# Side-chain replacements in a minibinder against a 4Fe-4S ferredoxin

This site on a 4Fe-4S ferredoxin posed a mixed chemical problem. Its cysteine-bearing loops and neighbouring helices placed nonpolar side chains beside exposed backbone and acidic groups, so a binder had to cover greasy surface without stranding polar atoms away from water.

Target sequence: MAYKITDECISCGACETECPNGAISEGETIYVIDPDKCTECVGAADASKCADICPVGACEPDPDRQESKEELQAKYDRLHS

Starting minibinder, 77 residues: PSFAEVAAMFADVVETVPLPPRNIARGTSVILLRMRGSEEVRRALRDALREFRRAPGEVTRRNLIRALRRAARDAAQ

Predicted starting complex, target first:
């Protein structure tokens, strides 16, 4: 499933720096993940980089955007074709 | 995560991730707003942030990291 950023975000930007797909950008108040670009790091890493680097734990799976590993890999391949 | 974990992890992030100065300052400001505990430790962090904003550089960045780690240790007690 794609990740989302909660309102616990401290706007440090580390997640943007670490995202392999360029899915994360600064929003009006907190950082925002583009679900069309988020592959949960499938294709690039063994675990979600944004969740690993976030000091407040604001990067979480979005239960409303469940995607299979095959779908996430296909998304990664399209983004990096 | 606890405040102690947040402060410690943010210090590690500032040390290892090449963040712009304004992002370091913004993140530290939010941590100060959420901080509980010793007023002495909070004041030290605020002072370190002030110096970092005034003169962003290697020395003030390291002093800020040190203050964040002190805040983490204080909160863990």
């Amino acid at each position: 499933m794609a990740y989302k950023i909660t309102d616990e975000c401290i706007s440090c930007g580390a997640c943007e720096t670490e995202c392999p797909n360029g899915a994360i950008s600064e929003g009006e108040t907190i950082y925002v993940i583009d679900p069309d670009k988020c592959t949960e790091c499938v294709g690039a890493a063994d675990a979600s980089k944004c969740a690993d680097i976030c000091p407040v734990g604001a990067c979480e799976p979005d239960p409303d955007r469940q995607e299979s590993k095959e779908e996430l890999q296909a998304k990664y391949d399209r983004l990096h074709s | 995560p606890s405040f102690a974990e947040v402060a410690a992890m943010f210090a590690d992030v500032v040390e290892t991730v090449p963040l712009p100065p304004r992002n370091i300052a913004r993140g530290t400001s939010v941590i100060l707003l959420r901080m509980r505990g010793s007023e002495e430790v909070r004041r030290a962090l605020r002072d370190a942030l002030r110096e970092f904003r005034r003169a962003p550089g290697e020395v003030t960045r390291r002093n800020l990291i040190r203050a964040l780690r002190r805040a983490a240790r204080d909160a863990a007690q």

Every structure here was predicted, and every effect came from a computed assessment of the interface rather than a measurement.

Initially, the binder's first helix lay against target Ile53, Pro55 and Val56 and reached Ile10 and Cys12. Its second helix followed the target loop from Glu8 to Cys12 and also met target Glu26 and Tyr31. Each candidate was built on the baseline, meaning the best design so far, and compared with it.

## Met9Gln

Once Met9Gln was made, the binder was predicted to grip far more loosely than the baseline. In the first helix, binder Met9 had rested on target Ile53 and Pro55. With glutamine, no reliable binding arrangement emerged, perhaps because an amide suited that nonpolar patch poorly. Methionine stayed.

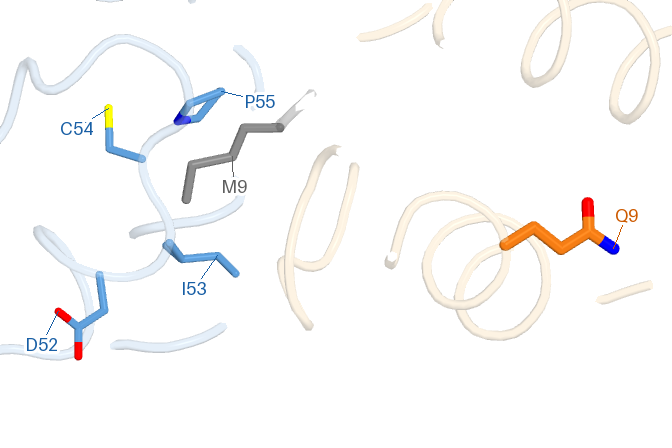
Met9Gln overlaid on the baseline pose, with the old side chain gray, the new one orange, and target Asp52, Ile53, Cys54 and Pro55 blue. These views use one predicted model apiece and draw its polar contacts as dashes; only those that persist from model to model count as bonds in the text.

## Met9Lys

For this binder, Met9Lys was predicted to help binding. Lysine preserved the packing against target Ile53 and Pro55 and added a hydrogen bond to the backbone of target Asp52. Its long hydrocarbon stem probably stood in for methionine while delivering an amine to the patch's edge. Lys9 entered the baseline.

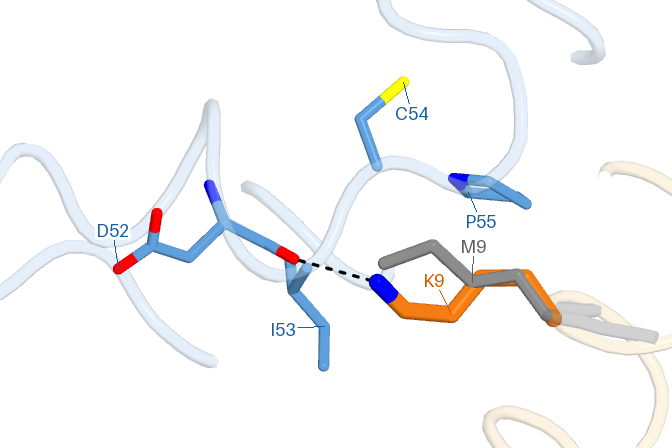
Met9Lys beside target Asp52, Ile53, Cys54 and Pro55.

## Pro1Tyr/Leu19Met/Arg22Leu/Ile31Ser

Pro1Tyr/Leu19Met/Arg22Leu/Ile31Ser was flagged by the prediction as probably much looser than the baseline, and was dropped. Binder Pro1, Leu19 and Ile31 had touched target Val56, Ala14 and Ile10, respectively, while binder Arg22 formed a salt bridge with target Glu26. The candidate could not be placed confidently, and no single replacement could be blamed.

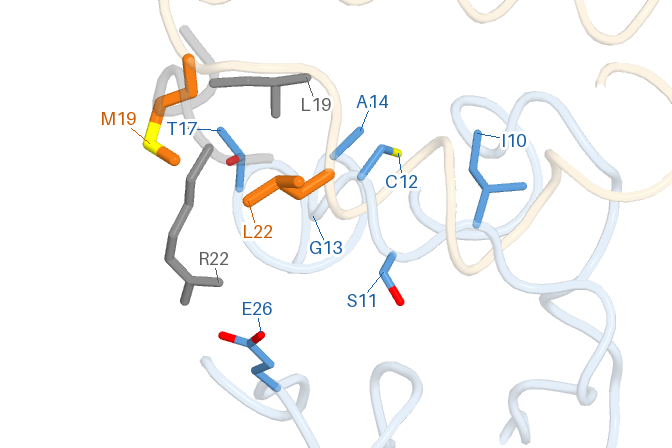
Leu19Met and Arg22Leu overlaid on the baseline pose near target Cys12, Ala14 and Glu26.

## Val6Ile

Following Val6Ile, the complex was predicted to be far less stable. Binder Val6, in the first helix, had packed against target Val56, whereas the isoleucine version had no dependable pose. One extra carbon may have overfilled a close fit, although no clash was established. Valine stayed.

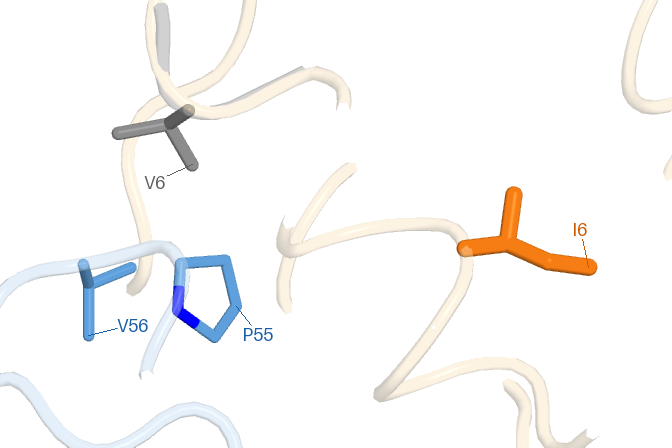
Val6Ile overlaid on the baseline pose beside target Pro55 and Val56.

## Asn23Glu

Asn23Glu was computed to be a strongly affinity-reducing change. From the second helix, binder Asn23 had packed against target Cys12 and hydrogen-bonded to both its backbone and target Tyr31. Glutamate left the binder's placement uncertain. Longer, charged and unable to donate a side-chain hydrogen bond, it probably could not reproduce that network. Asparagine stayed.

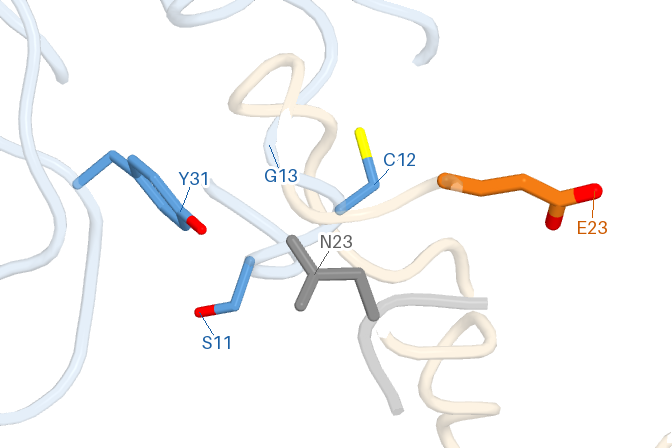
Asn23Glu overlaid on the baseline pose near target Cys12 and Tyr31.

## Lys9Ile

After Lys9Ile, predicted binding was far worse than the baseline's. Isoleucine still touched target Pro55, but lost lysine's contact with target Ile53 and its bond to the Asp52 backbone. Hydrophobicity alone seemed insufficient when the side chain was short and branched. Lysine stayed.

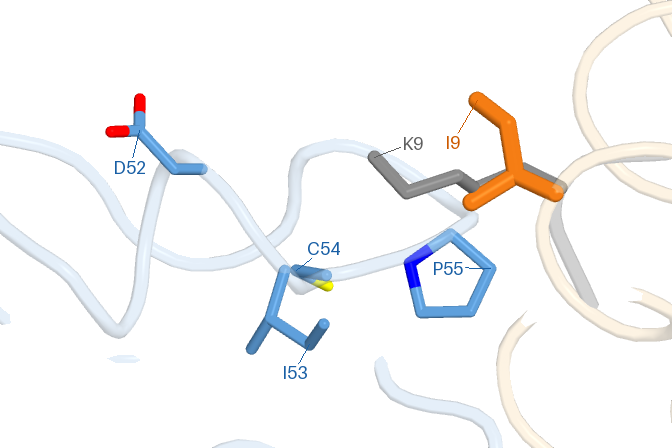
Lys9Ile beside target Asp52, Ile53 and Pro55.

## Arg22Ala

With Arg22Ala made, the binder was expected to hold the target far more loosely. Alanine removed the second-helix charge that had paired with target Glu26 in the starting design, and no trustworthy pose remained. This suggested that arginine's charge or reach mattered, and it was retained.

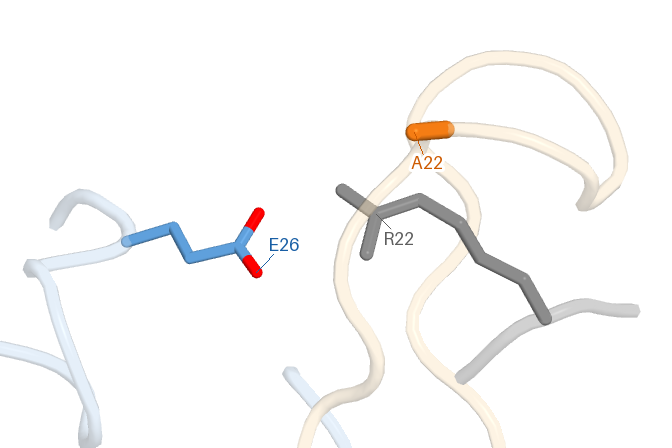
Arg22Ala overlaid on the baseline pose opposite target Glu26.

## Lys9Tyr/Pro18Arg/Leu19Ala/Arg34Lys

Lys9Tyr/Pro18Arg/Leu19Ala/Arg34Lys severely hindered modelled binding and was discarded. Binder Lys9 and Arg34 had bonded to the target backbone at Asp52 and Glu8. In the binder's connecting loop, Leu19 had covered target Ala14 and Pro18 had grazed target Thr17. The new complex was too uncertain to show which loss mattered.

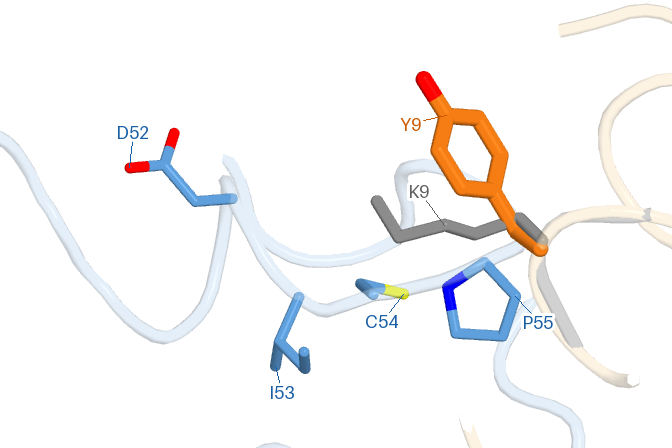
Lys9Tyr overlaid on the baseline pose near target Asp52, Ile53 and Pro55.

## Val6Trp/Val13Leu/Leu19Ala/Asn23Ser

Val6Trp/Val13Leu/Leu19Ala/Asn23Ser was flagged as far looser in the prediction, so the baseline stood. It enlarged the binder valines facing target Val56 and Ile53, and shortened the side chains reaching target Ala14, Cys12 and Tyr31. No convincing pose resulted. Crowding in one region and gaps in another were plausible, but the effects could not be separated.

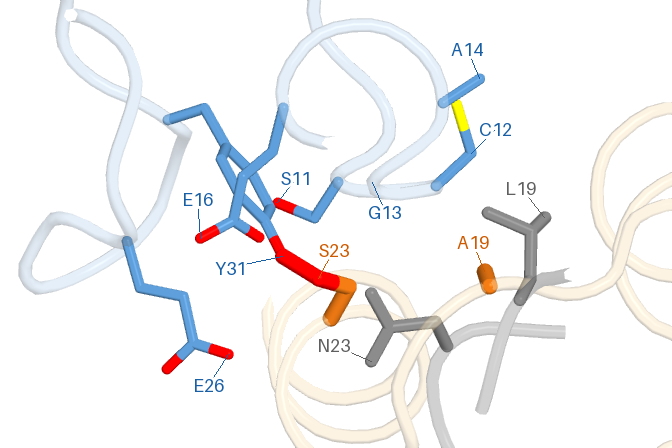
Asn23Ser and Leu19Ala near target Cys12, Ala14 and Tyr31.

## Val30Thr

Following Val30Thr, the modelled complex was more stable. This second-helix position packed against target Ile10 both before and after. Threonine kept valine's branched shape while exchanging a methyl for a hydroxyl, but no new hydrogen bond to the target appeared, so the contacts left the gain unexplained. Thr30 joined Lys9 in the baseline.

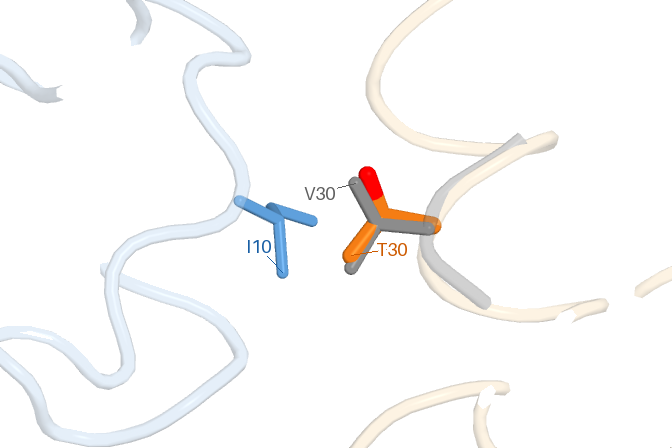
Val30Thr beside target Ile10.

## Pro1Lys/Phe10Leu/Leu19Met/Arg34Lys

Pro1Lys/Phe10Leu/Leu19Met/Arg34Lys reduced predicted affinity and was not kept. Binder Lys1 still touched target Val56 and gained hydrogen bonds to the target backbone at Cys54 and Pro55. However, binder Leu10 lost phenylalanine's contact with target Cys12, and binder Met19 touched only Cys12 where leucine had also reached Ala14. Binder Lys34 lost arginine's bond to the target Glu8 backbone, and the unchanged binder Arg26 lost its bond to the target Ser11 backbone. Together, the losses apparently outweighed the gains.

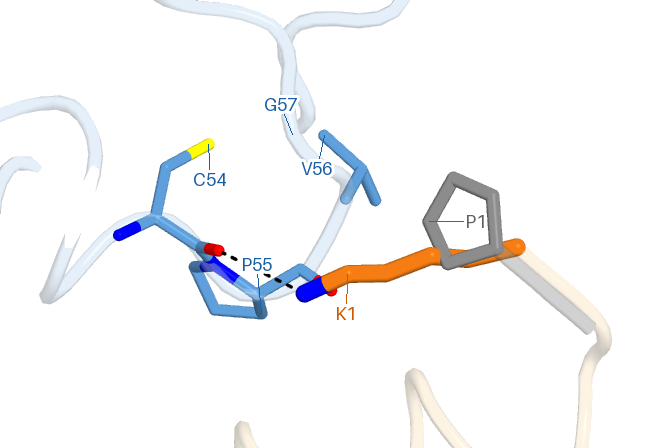
Pro1Lys beside target Cys54, Pro55, Val56 and Gly57.

## Lys9Met

After Lys9Met, computed binding was far worse than the baseline's. The restored methionine packed against target Ile53 and Pro55 but could not bond to the Asp52 backbone, and binder Leu19 lost touch with target Cys12. This reversal supported the inference that lysine's amine contributed something beyond packing. Lysine stayed.

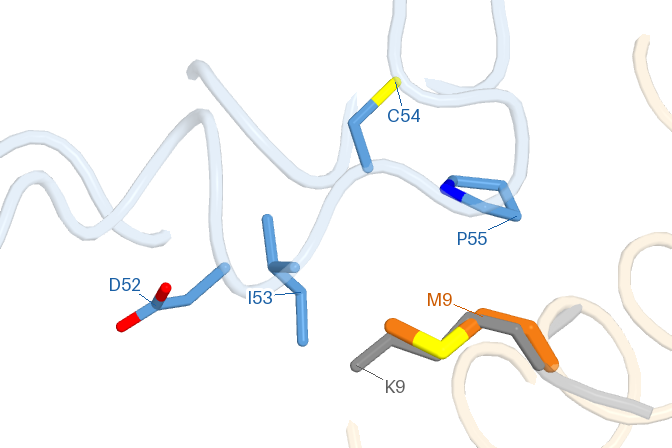
Lys9Met beside target Asp52, Ile53 and Pro55.

## Gly27Ala

Once Gly27Ala was made, the binder was predicted to grip about as tightly as the baseline. Glycine in the binder's second helix had only brushed target Ile10, while alanine's methyl packed against both Ile10 and Cys12. The added contact brought no clear benefit, and the baseline kept glycine.

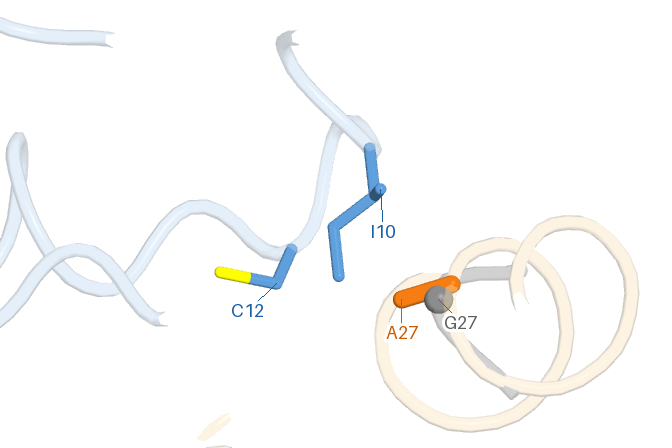
Gly27Ala beside target Ile10 and Cys12.

## Pro18Asp/Gly27Ala/Val59Glu/Ala71Val

Pro18Asp/Gly27Ala/Val59Glu/Ala71Val helped predicted binding, and all four replacements entered the baseline. Binder Ala27 again met target Ile10 and Cys12, while binder Asp18 gave up proline's marginal contact with target Thr17. Positions 59 and 71, in the binder's fourth helix, had no persistent target contact before or after. Since Gly27Ala alone had been neutral, the gain presumably involved the other replacements, but the contacts did not reveal how.

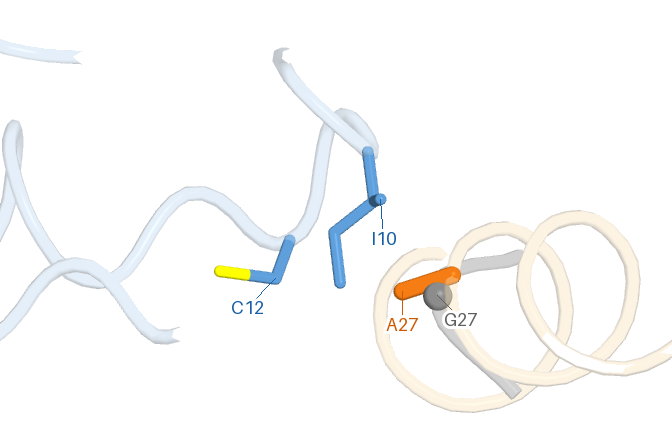
Gly27Ala within the combined candidate, beside target Ile10 and Cys12.

## Pro1Glu

Pro1Glu was flagged in the modelling as probably far looser than the baseline. The binder's first residue still packed against target Val56, and binder Lys9 even gained contact with target Cys54, so the contacts did not explain the drop. A carboxylate near the target's backbone carbonyls may have been unfavourable. Proline stayed.

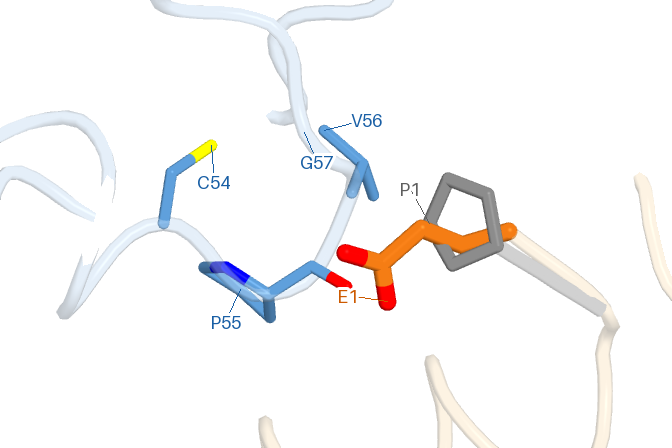
Pro1Glu beside target Cys54, Pro55, Val56 and Gly57.

## Leu19Trp

Following Leu19Trp, the complex was expected to be much less stable. Leucine in the binder's loop had nestled against target Cys12 and Ala14, whereas tryptophan gave no reliable placement. Its rigid double ring was probably too bulky for that space. Leucine stayed.

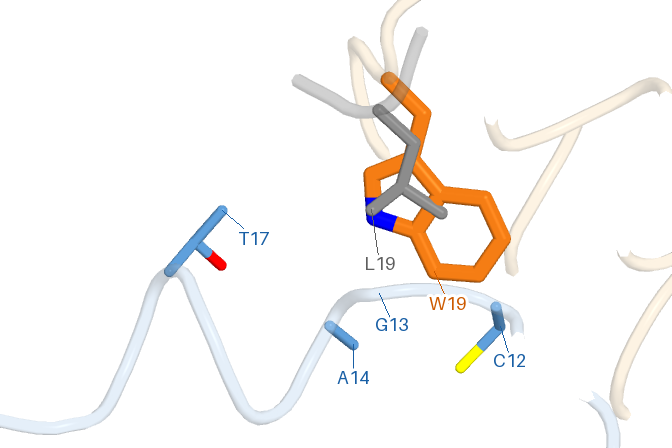
Leu19Trp overlaid on the baseline pose near target Cys12, Gly13, Ala14 and Thr17.

## Ala27Ser

Ala27Ser sharply reduced computed affinity. Serine kept alanine's packing against target Ile10 and Cys12 and added hydrogen bonds to the backbone of both, but binder Ile31 lost contact with target Ile10. The new bonds may not have repaid the lost packing and the cost of stripping water from a hydroxyl. Alanine stayed.

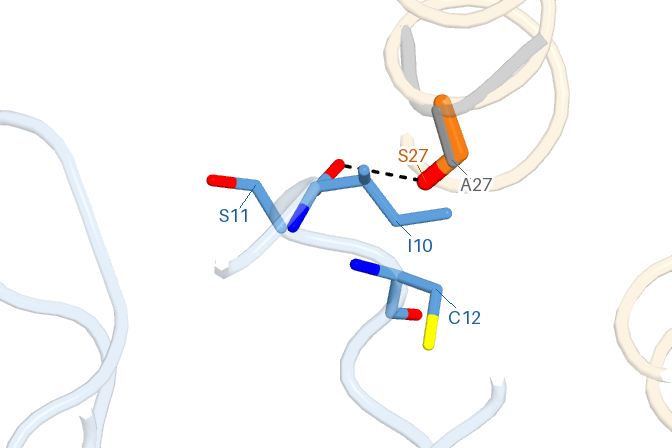
Ala27Ser beside target Ile10, Ser11 and Cys12.

## The resulting design and the site's preferences

The best design carried Met9Lys/Pro18Asp/Gly27Ala/Val30Thr/Val59Glu/Ala71Val. It was predicted to bind far better than the starting design, with a confidently modelled interface.

Final sequence: PSFAEVAAKFADVVETVDLPPRNIARATSTILLRMRGSEEVRRALRDALREFRRAPGEETRRNLIRALRRVARDAAQ

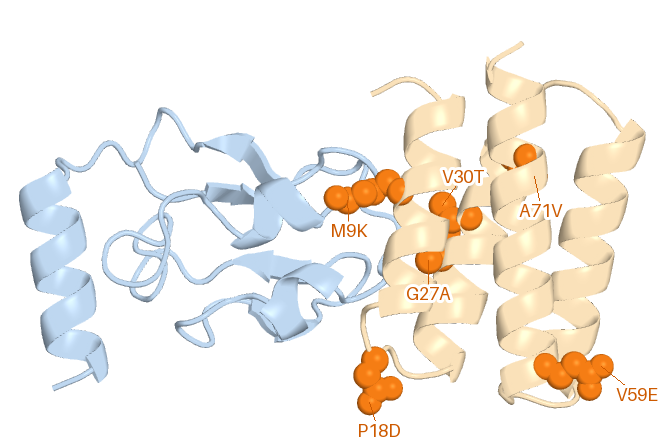
The whole final complex, with the target pale blue, the binder pale orange, and side chains that differ from the start as orange spheres.

Around target Ile53, Pro55 and Val56, the predictions favoured compact nonpolar packing, supplied by binder Pro1, Val6, Val13 and Val17. At binder position 9 they preferred lysine, whose stem packed while its tip could reach the target Asp52 backbone. Methionine, glutamine and isoleucine all did worse.

Along target Ile10, Cys12 and Ala14, the favoured surface combined binder Phe10, Leu19 and Ile31 with threonine at 30 and a small residue lacking a hydroxyl at 27. Polar anchoring came from binder Asn23 to target Cys12 and Tyr31, binder Arg26 to target Ser11 and Glu26, and binder Arg34 to target Glu8. Several of these positions, including both arginines, were never varied alone. Binder Arg22 was also preferred over alanine, although its salt bridge was absent from the final interface.

The predictions argued against extra bulk at binder positions 6 and 19, glutamate at 1 and 23, and serine at 27. They favoured a new hydrogen bond when the surrounding packing survived.